The binder covered a patch of a bacterial CENP-V/GFA domain-containing protein where strands, helices and loops present aromatic side chains, bordered by an acidic loop.

Target sequence: MTIDTTGKYWVGTHPLDIKAYLRAYVEGMPISAFRLAQCSCSSVDFRVEADADEGCVRRSCARCSTAHFVCDSEEYSAEAELKPWRCKCRSDQANIGVGFSLHDSGDVRWLYVGLRCRKCGTLGCIADWQVKYAPSGHLQDAV

Starting minibinder, 63 residues: VKPQNPDFENEGDFAVDRELLAARNIIAELFGRELSEEMLSYLTKRQRRQYERTLAEVRRAAQ

Computed backbone of the complex, before any changes:
């Protein structure tokens, strides 16, 4: 799969293009792990709500409506003011993927929530946050 | 070759540019020290909580 980099914004044709986008977007802390969000019903299409300042992202499956807080988001949800994401093309559906920068221990140092608009393919990073110093390798399974 | 993050329609602070991200990454490596108000002004709310927690832990360990 190839990302179109010729425009103002990068456009992906596949959900896994989120990984390449995040690796190109992020400076300083290398992304060494990536997970694509997938609902238990197997869909990869989601509506998204986020509060990037609190570091809180909630996905809702476009197919079955099951909701899930991404990684350690729920811990901060009481403080968060979640706002629905919408692409400039007016689509509210996206693929979601998370890039992880890990400590040598395998714990998560930083995570980056990326998405690809389901309609126009625009790639972006909608939130990122530092994970607290604590055992956190399991967050790679909580996308 | 570096991408620019898009401004999404109703994002508030959804998108942050790479320079601000890089600054936040660097400032986070300094946690444990008392930082200037200018450095703290770049941080998200989540990072400020982590800064305060880390500083308190270091101060307790130093007594």
């Amino acid at each position: 799969m190839t990302i179109d980099t010729t425009g103002k914004y990068w456009v992906g044709t596949h959900p896994l293009d989120i990984k390449a986008y995040l690796r190109a977007y992020v400076e300083g802390m290398p992304i060494s792990a990536f997970r694509l969000a997938q609902c238990s019903c197997s869909s990869v299409d989601f509506r998204v709500e986020a509060d990037a300042d609190e570091g809180c992202v909630r996905r809702s499956c476009a197919r079955c409506s099951t909701a899930h807080f991404v990684c350690d988001s729920e811990e901060y949800s009481a403080e968060a003011e979640l706002k629905p994401w919408r692409c400039k093309c007016r689509s509210d559906q996206a693929n979601i993927g998370v890039g992880f920068s890990l400590h040598d221990s395998g714990d998560v140092r930083w995570l980056y929530v990326g998405l690809r608009c389901r309609k126009c393919g625009t790639l972006g990073c909608i939130a990122d946050w530092q994970v607290k110093y604590a055992p956190s390798g399991h967050l790679q399974d909580a996308v | 070759v570096k991408p620019q993050n898009p401004d999404f329609e109703n994002e508030g602070d959804f998108a942050v540019d790479r320079e601000l991200l890089a600054a936040r990454n660097i400032i986070a490596e300094l946690f444990g020290r008392e930082l200037s108000e200018e450095m703290l002004s770049y941080l998200t709310k989540r990072q400020r909580r982590q800064y305060e927690r880390t500083l308190a832990e270091v101060r307790r360990a130093a007594q």

All structures and binding outcomes here were computed, and none came from an assay. At the start, the binder's long N-terminal loop ran from target W10, Y21 and Y25 across to W85. Its helix 1 lay against target W110 and Y112, and helix 3 met target D53 and E54.

The first mutant carried K2F, at a loop lysine that only brushed target W10, A24 and E27. It was predicted to be neutral and was not kept. The phenylalanine grazed target W10 and A24, apparently finding nowhere to bury its ring.

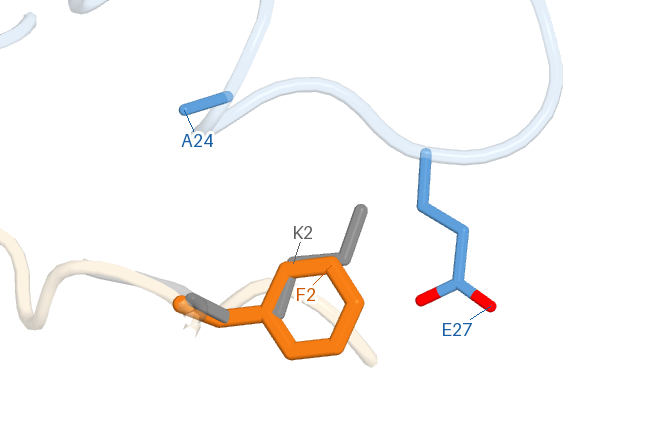
K2F beside target A24 and E27, with the old side chain gray, the new one orange and target residues blue. These views use one predicted model apiece and draw its polar contacts as dashes; the description keeps to bonds found in a majority of the models.

K45H changed a helix 3 lysine that lay against target D53 and E54 and hydrogen-bonded to D53 through its backbone. Predicted affinity decreased, and the lysine stayed. The mutant could not be placed reliably, but histidine, shorter and mostly uncharged, may suit this acidic loop less well.

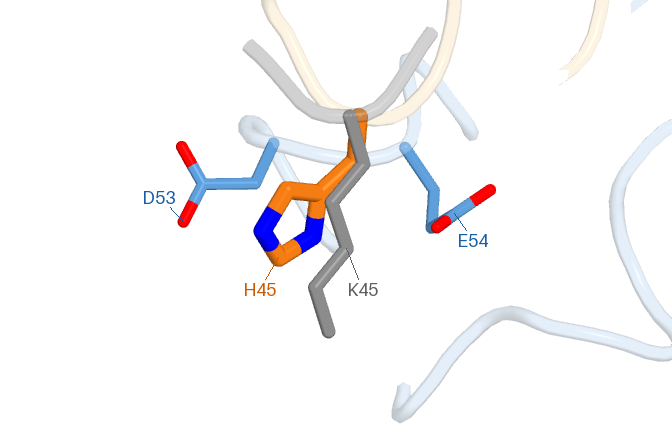
K45H with target D53 and E54.

P3R replaced a loop proline nestled among target W10, Y21, A24 and Y25. This mutant was predicted to bind worse and was dropped. Its binding geometry was uncertain; a compact, rigid ring plausibly fits between these aromatics better than a long, charged chain.

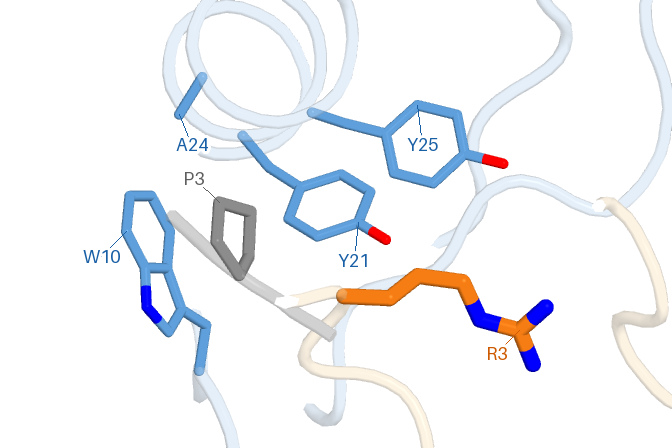
P3R among target W10, Y21, A24 and Y25.

D7E, T44V and R46I came together. In the binder's loops, D7 skimmed target Y9 and K88, and T44 rested on target D53. R46, in helix 3, hydrogen-bonded to the target backbone at D53, E54 and G55, lay against Y76 and W129, and formed a salt bridge with D72. The mutant was far less likely to bind, by the model, and was discarded. No dependable pose emerged. Losing the arginine's reach and charge was a likely cause, though that mutation was not isolated.

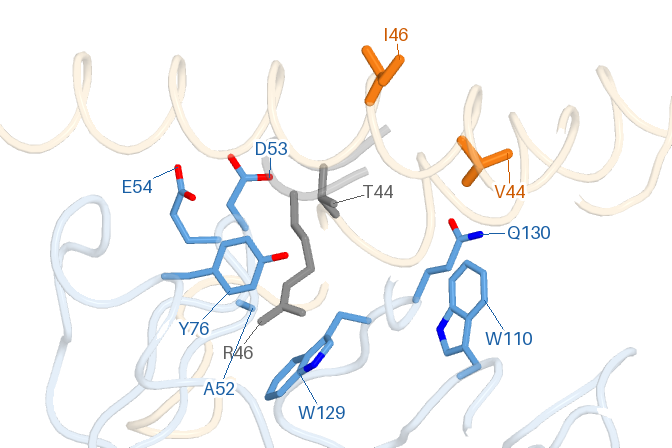
R46I and T44V laid onto the earlier design's pose, with target D53, E54, Y76 and W129.

The next mutant combined N5Q, R18Q and L21F. Loop residue N5 hydrogen-bonded to target Y21 and the C125 backbone. In helix 1, R18 paired with target E27, and L21 touched target Y112. Predicted affinity decreased sharply, and none was retained. Without a reliable structure, disturbed hydrogen bonds, a lost salt bridge and crowding by the new ring all remained possible explanations.

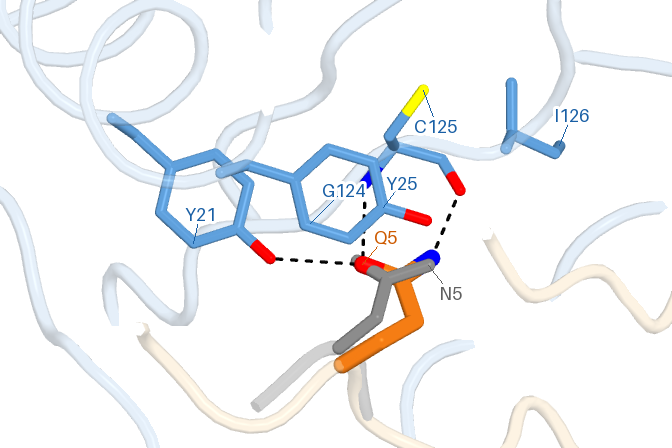
N5Q with target Y21, Y25 and C125.

K2V returned to the lysine at the fringe of target W10, A24 and E27. Predicted binding was about the same, so the starting design remained the running best. Valine made only glancing contact with target A24 and E27. Together with K2F, this suggested that the side chain here mattered little.

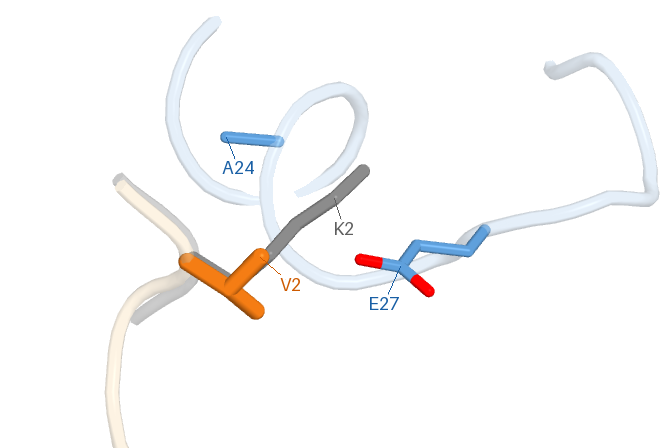
K2V near target A24 and E27.

P3S, E9M and F14I all fell in the long loop. P3 occupied its aromatic cluster, E9 shared a backbone hydrogen bond with target R86 and a salt bridge with R90, and F14 covered target A50, P84 and W85. The combination was predicted to be deleterious and was set aside. It gave no trustworthy pose, and although removing P3 again accompanied a loss, the other mutations could have contributed.

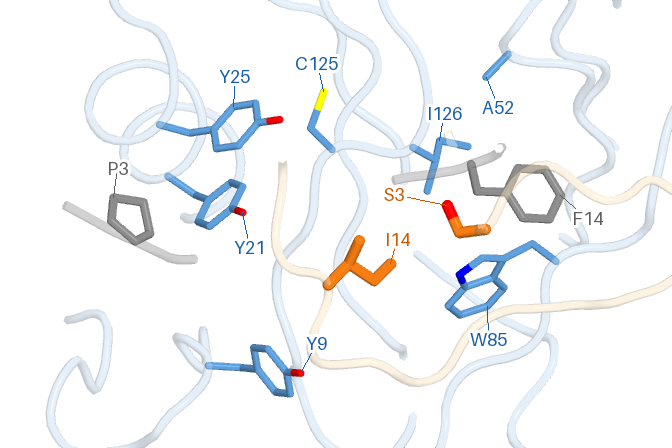
F14I and P3S laid onto the earlier design's pose, with target Y21, Y25, A52 and W85.

D7A, E9S and K45E altered the binder's light contact with target Y9 and K88, its pairing with target R90, and its contact with target D53 and E54, respectively. The mutant was predicted to bind far worse and was rejected. Its placement was unresolved. A glutamate facing the acidic loop could be repelled, and the missing salt bridge may have added to the cost.

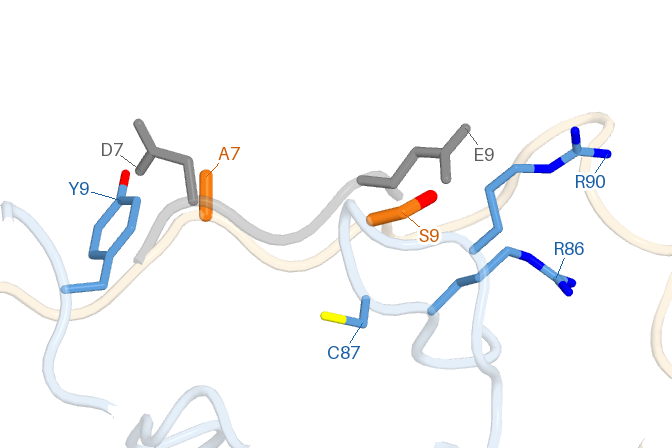
E9S and D7A with target Y9, R86, C87 and R90.

E11V changed a loop glutamate that had no steady partner on the target. Predicted affinity increased, and this mutant became the running best. Valine settled against target W85, which binder F14 ceased to touch, while binder R24 gained a salt bridge to target D128. A small hydrophobic group probably covered the tryptophan more readily than a carboxylate, which is costly to remove from water.

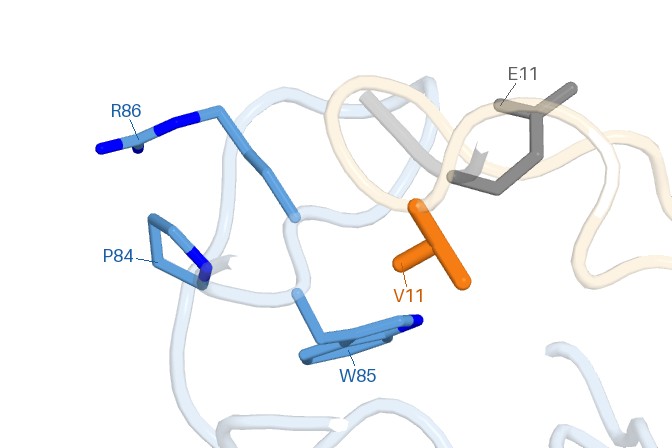
E11V with target P84, W85 and R86.

Q4N shortened a loop glutamine lying along target K8 and Y9. It was predicted to be neutral and was not adopted. Asparagine kept the contact with target Y9 and hydrogen-bonded to the K8 backbone, a bond that perhaps only replaced one to water.

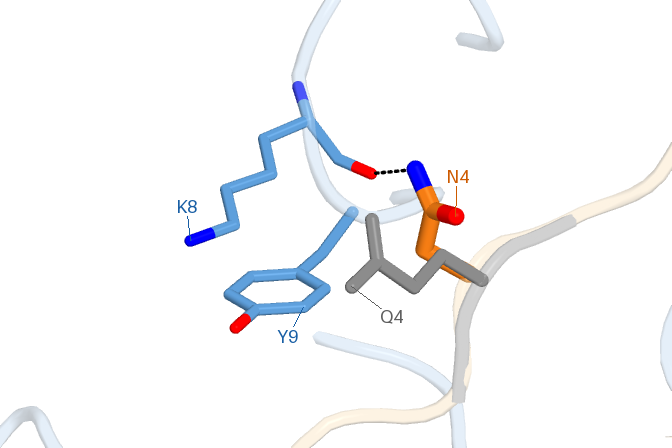
Q4N beside target K8 and Y9.

N10M replaced a loop asparagine that, in the running best, merely grazed target K83 and P84. The mutant was less likely to bind, by the model, so N10 stayed. Methionine reached target W85, but binder F8, R24 and Q50 lost their respective interactions with target T122, D128 and the Q130 backbone. Accommodating it may have shifted the rest of the binder.

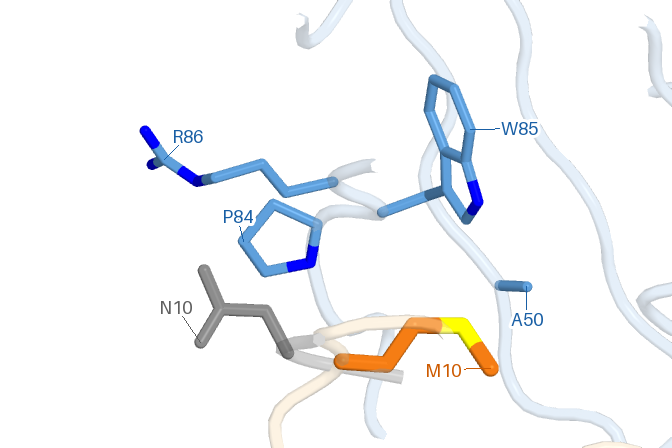
N10M with target A50, P84, W85 and R86.

F8Y added a hydroxyl to a loop ring seated against target W85, L115, T122, G124 and I126. Predicted affinity was essentially unchanged, and the running best stood. Tyrosine touched target W85, G124, C125 and I126, suggesting that either aromatic ring could fill the site.

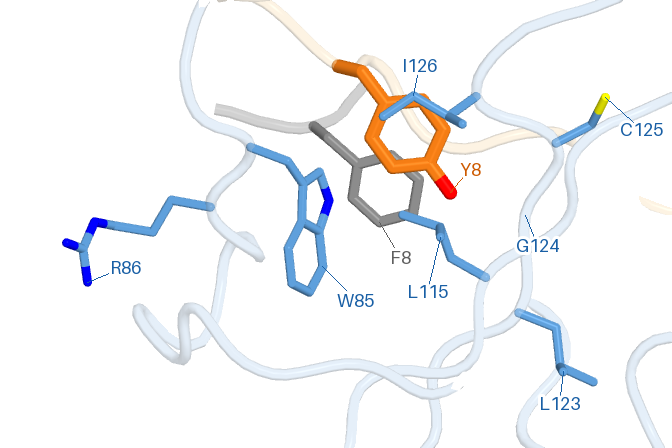
F8Y among target W85, L115, G124, C125 and I126.

N25Q lengthened a helix 1 residue that touched target M29. It was predicted to be beneficial and joined E11V in the running best. Glutamine kept that contact, reached target W110 and hydrogen-bonded to Y112, while binder V16 gained contacts with target C125 and I126. The extra methylene likely brought the amide within reach of the tyrosine hydroxyl.

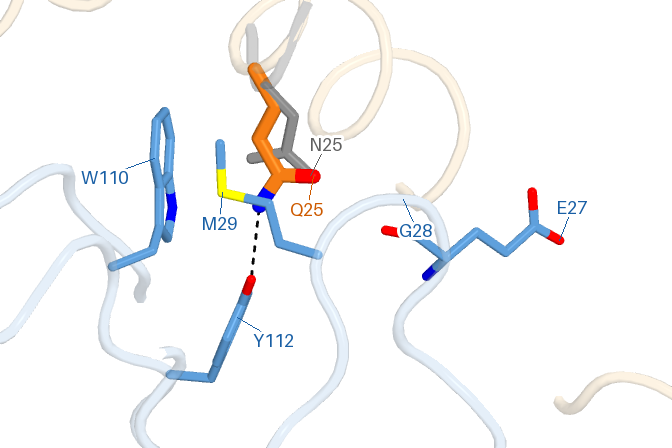
N25Q with target M29, W110 and Y112.

Q4N was then combined with D17T and R18P. Q4 now skimmed target K8, Y9 and Y21, and the backbone of loop residue D17 hydrogen-bonded to target Y25. R18 also bonded to target Y25 through its backbone and formed a salt bridge with E27. The mutant was predicted to bind better, and all three were carried forward. N4 bonded to the target K8 backbone, T17 only brushed target Y25, and P18 lay against target Y25 and E27. Binder L21 also reached target Y25 and V26. Proline may have steadied the start of helix 1, but its share of the gain was not isolated.

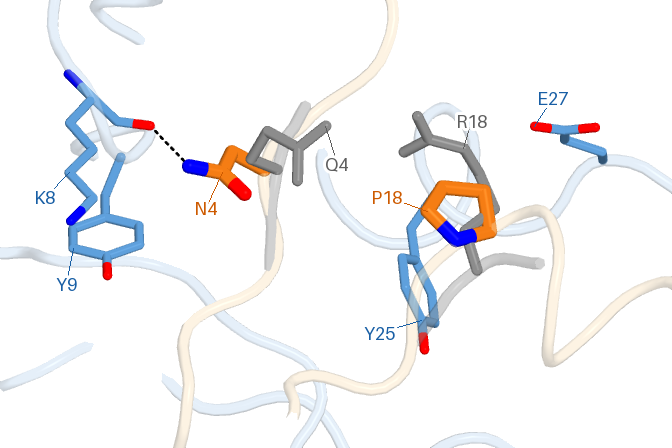
R18P and Q4N with target K8, Y9, Y25 and E27.

F8Y reappeared alongside D13G and Q50D. F8 sat against target W85, G124, C125 and I126, loop residue D13 had no lasting contact, and Q50 in helix 3 hydrogen-bonded to the target Q130 backbone. Predicted affinity increased, making this the running best. Y8 kept the same neighbors, G13 lightly approached target A52, and D50 met target K132. Binder V11 gained a backbone hydrogen bond with target A52, and Q25 bonded to the target M29 backbone. Glycine may have let the loop settle closer, and aspartate may suit the nearby lysine, but neither was tested alone.

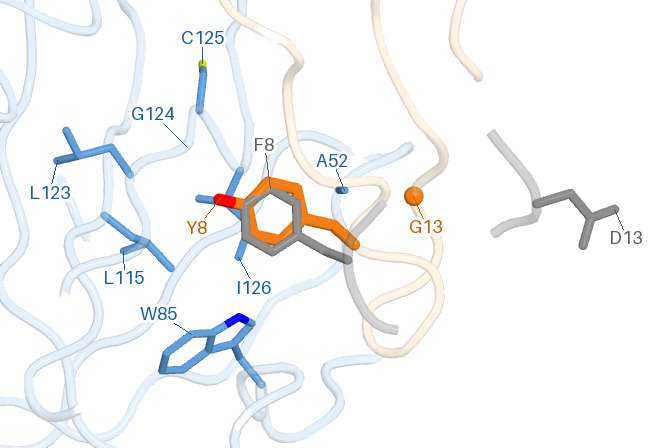
F8Y and D13G with target A52, W85, G124 and I126.

F31V shrank a loop phenylalanine in marginal contact with target Q130 and K132. It was predicted to be deleterious and was not kept. Valine had no steady target partner, and binder R46 exchanged its salt bridge to target D72 for hydrogen bonds to Y76 and the E54 backbone. The local contacts explained little; the ring may have supported the binder's own fold.

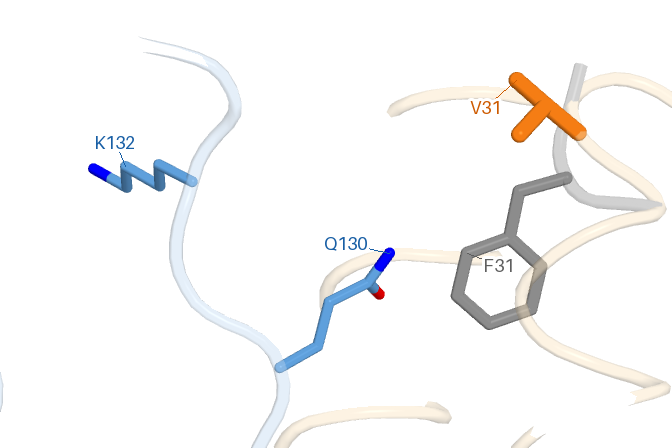
F31V near target Q130 and K132.

Q25M removed the helix 1 amide that hydrogen-bonded to target Y112 and the M29 backbone, next to W110. Predicted affinity decreased greatly, and glutamine was retained. Methionine touched all three target residues but made neither bond, and binder P18 and L21 lost contact with target Y25. Similar length without the polar end was apparently insufficient.

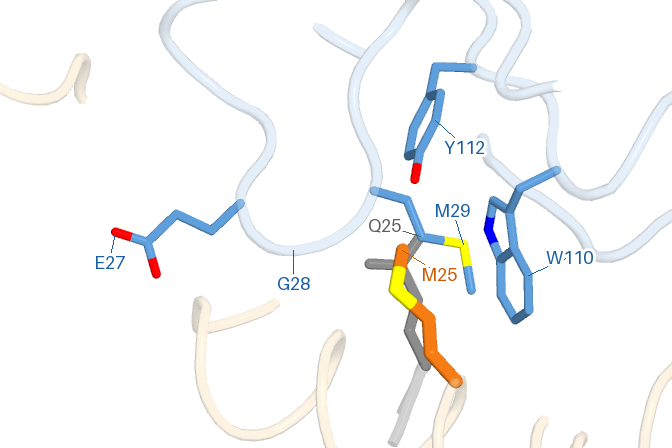
Q25M with target M29, W110 and Y112.

Q25N put the original asparagine in place of that same glutamine bridging target M29 and Y112. The mutant was predicted to bind far worse and was discarded. Asparagine still touched target M29 and W110 but lacked both hydrogen bonds. With Q25M, this implied that the site needed both an amide and the length to deliver it.

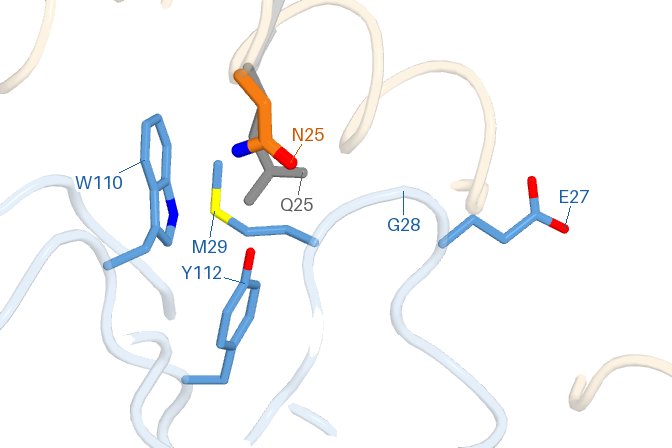
Q25N with target M29, W110 and Y112.

The overall best design carried Q4N, F8Y, E11V, D13G, D17T, R18P, N25Q and Q50D. It was predicted to bind far better than the start, with a confidently modelled interface.

Final sequence: VKPNNPDYENVGGFAVTPELLAARQIIAELFGRELSEEMLSYLTKRQRRDYERTLAEVRRAAQ

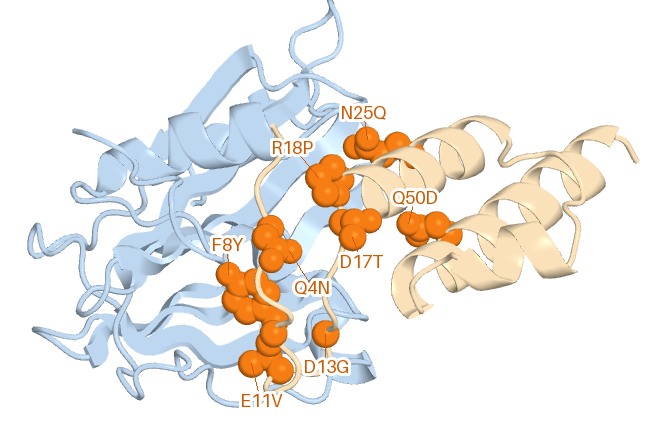
The whole final complex, with the target pale blue, the binder pale orange and side chains that differ from the start as orange spheres.

Against this target, the predictions favored a binder loop that lays hydrophobic groups on the aromatic surface: P3 among target W10, Y21 and Y25, phenylalanine or tyrosine at position 8, and a compact valine at position 11 against target W85. In helix 1, the clearest preference was glutamine at position 25, bonding to target Y112 and the M29 backbone. In helix 3, the models favored keeping basic K45 and R46 toward target D53, E54 and D72. Support for binder R46, as for N5, G13, P18 and D50, came only from contacts and combined mutations. Binder position 2 tolerated both replacements tried.

The predictions argued against arginine at binder position 3, methionine at 10, a shorter or nonpolar side chain at 25, and loss of positive charge facing the acidic loop. They also favored leaving the large ring at binder position 31, even though it scarcely met the target.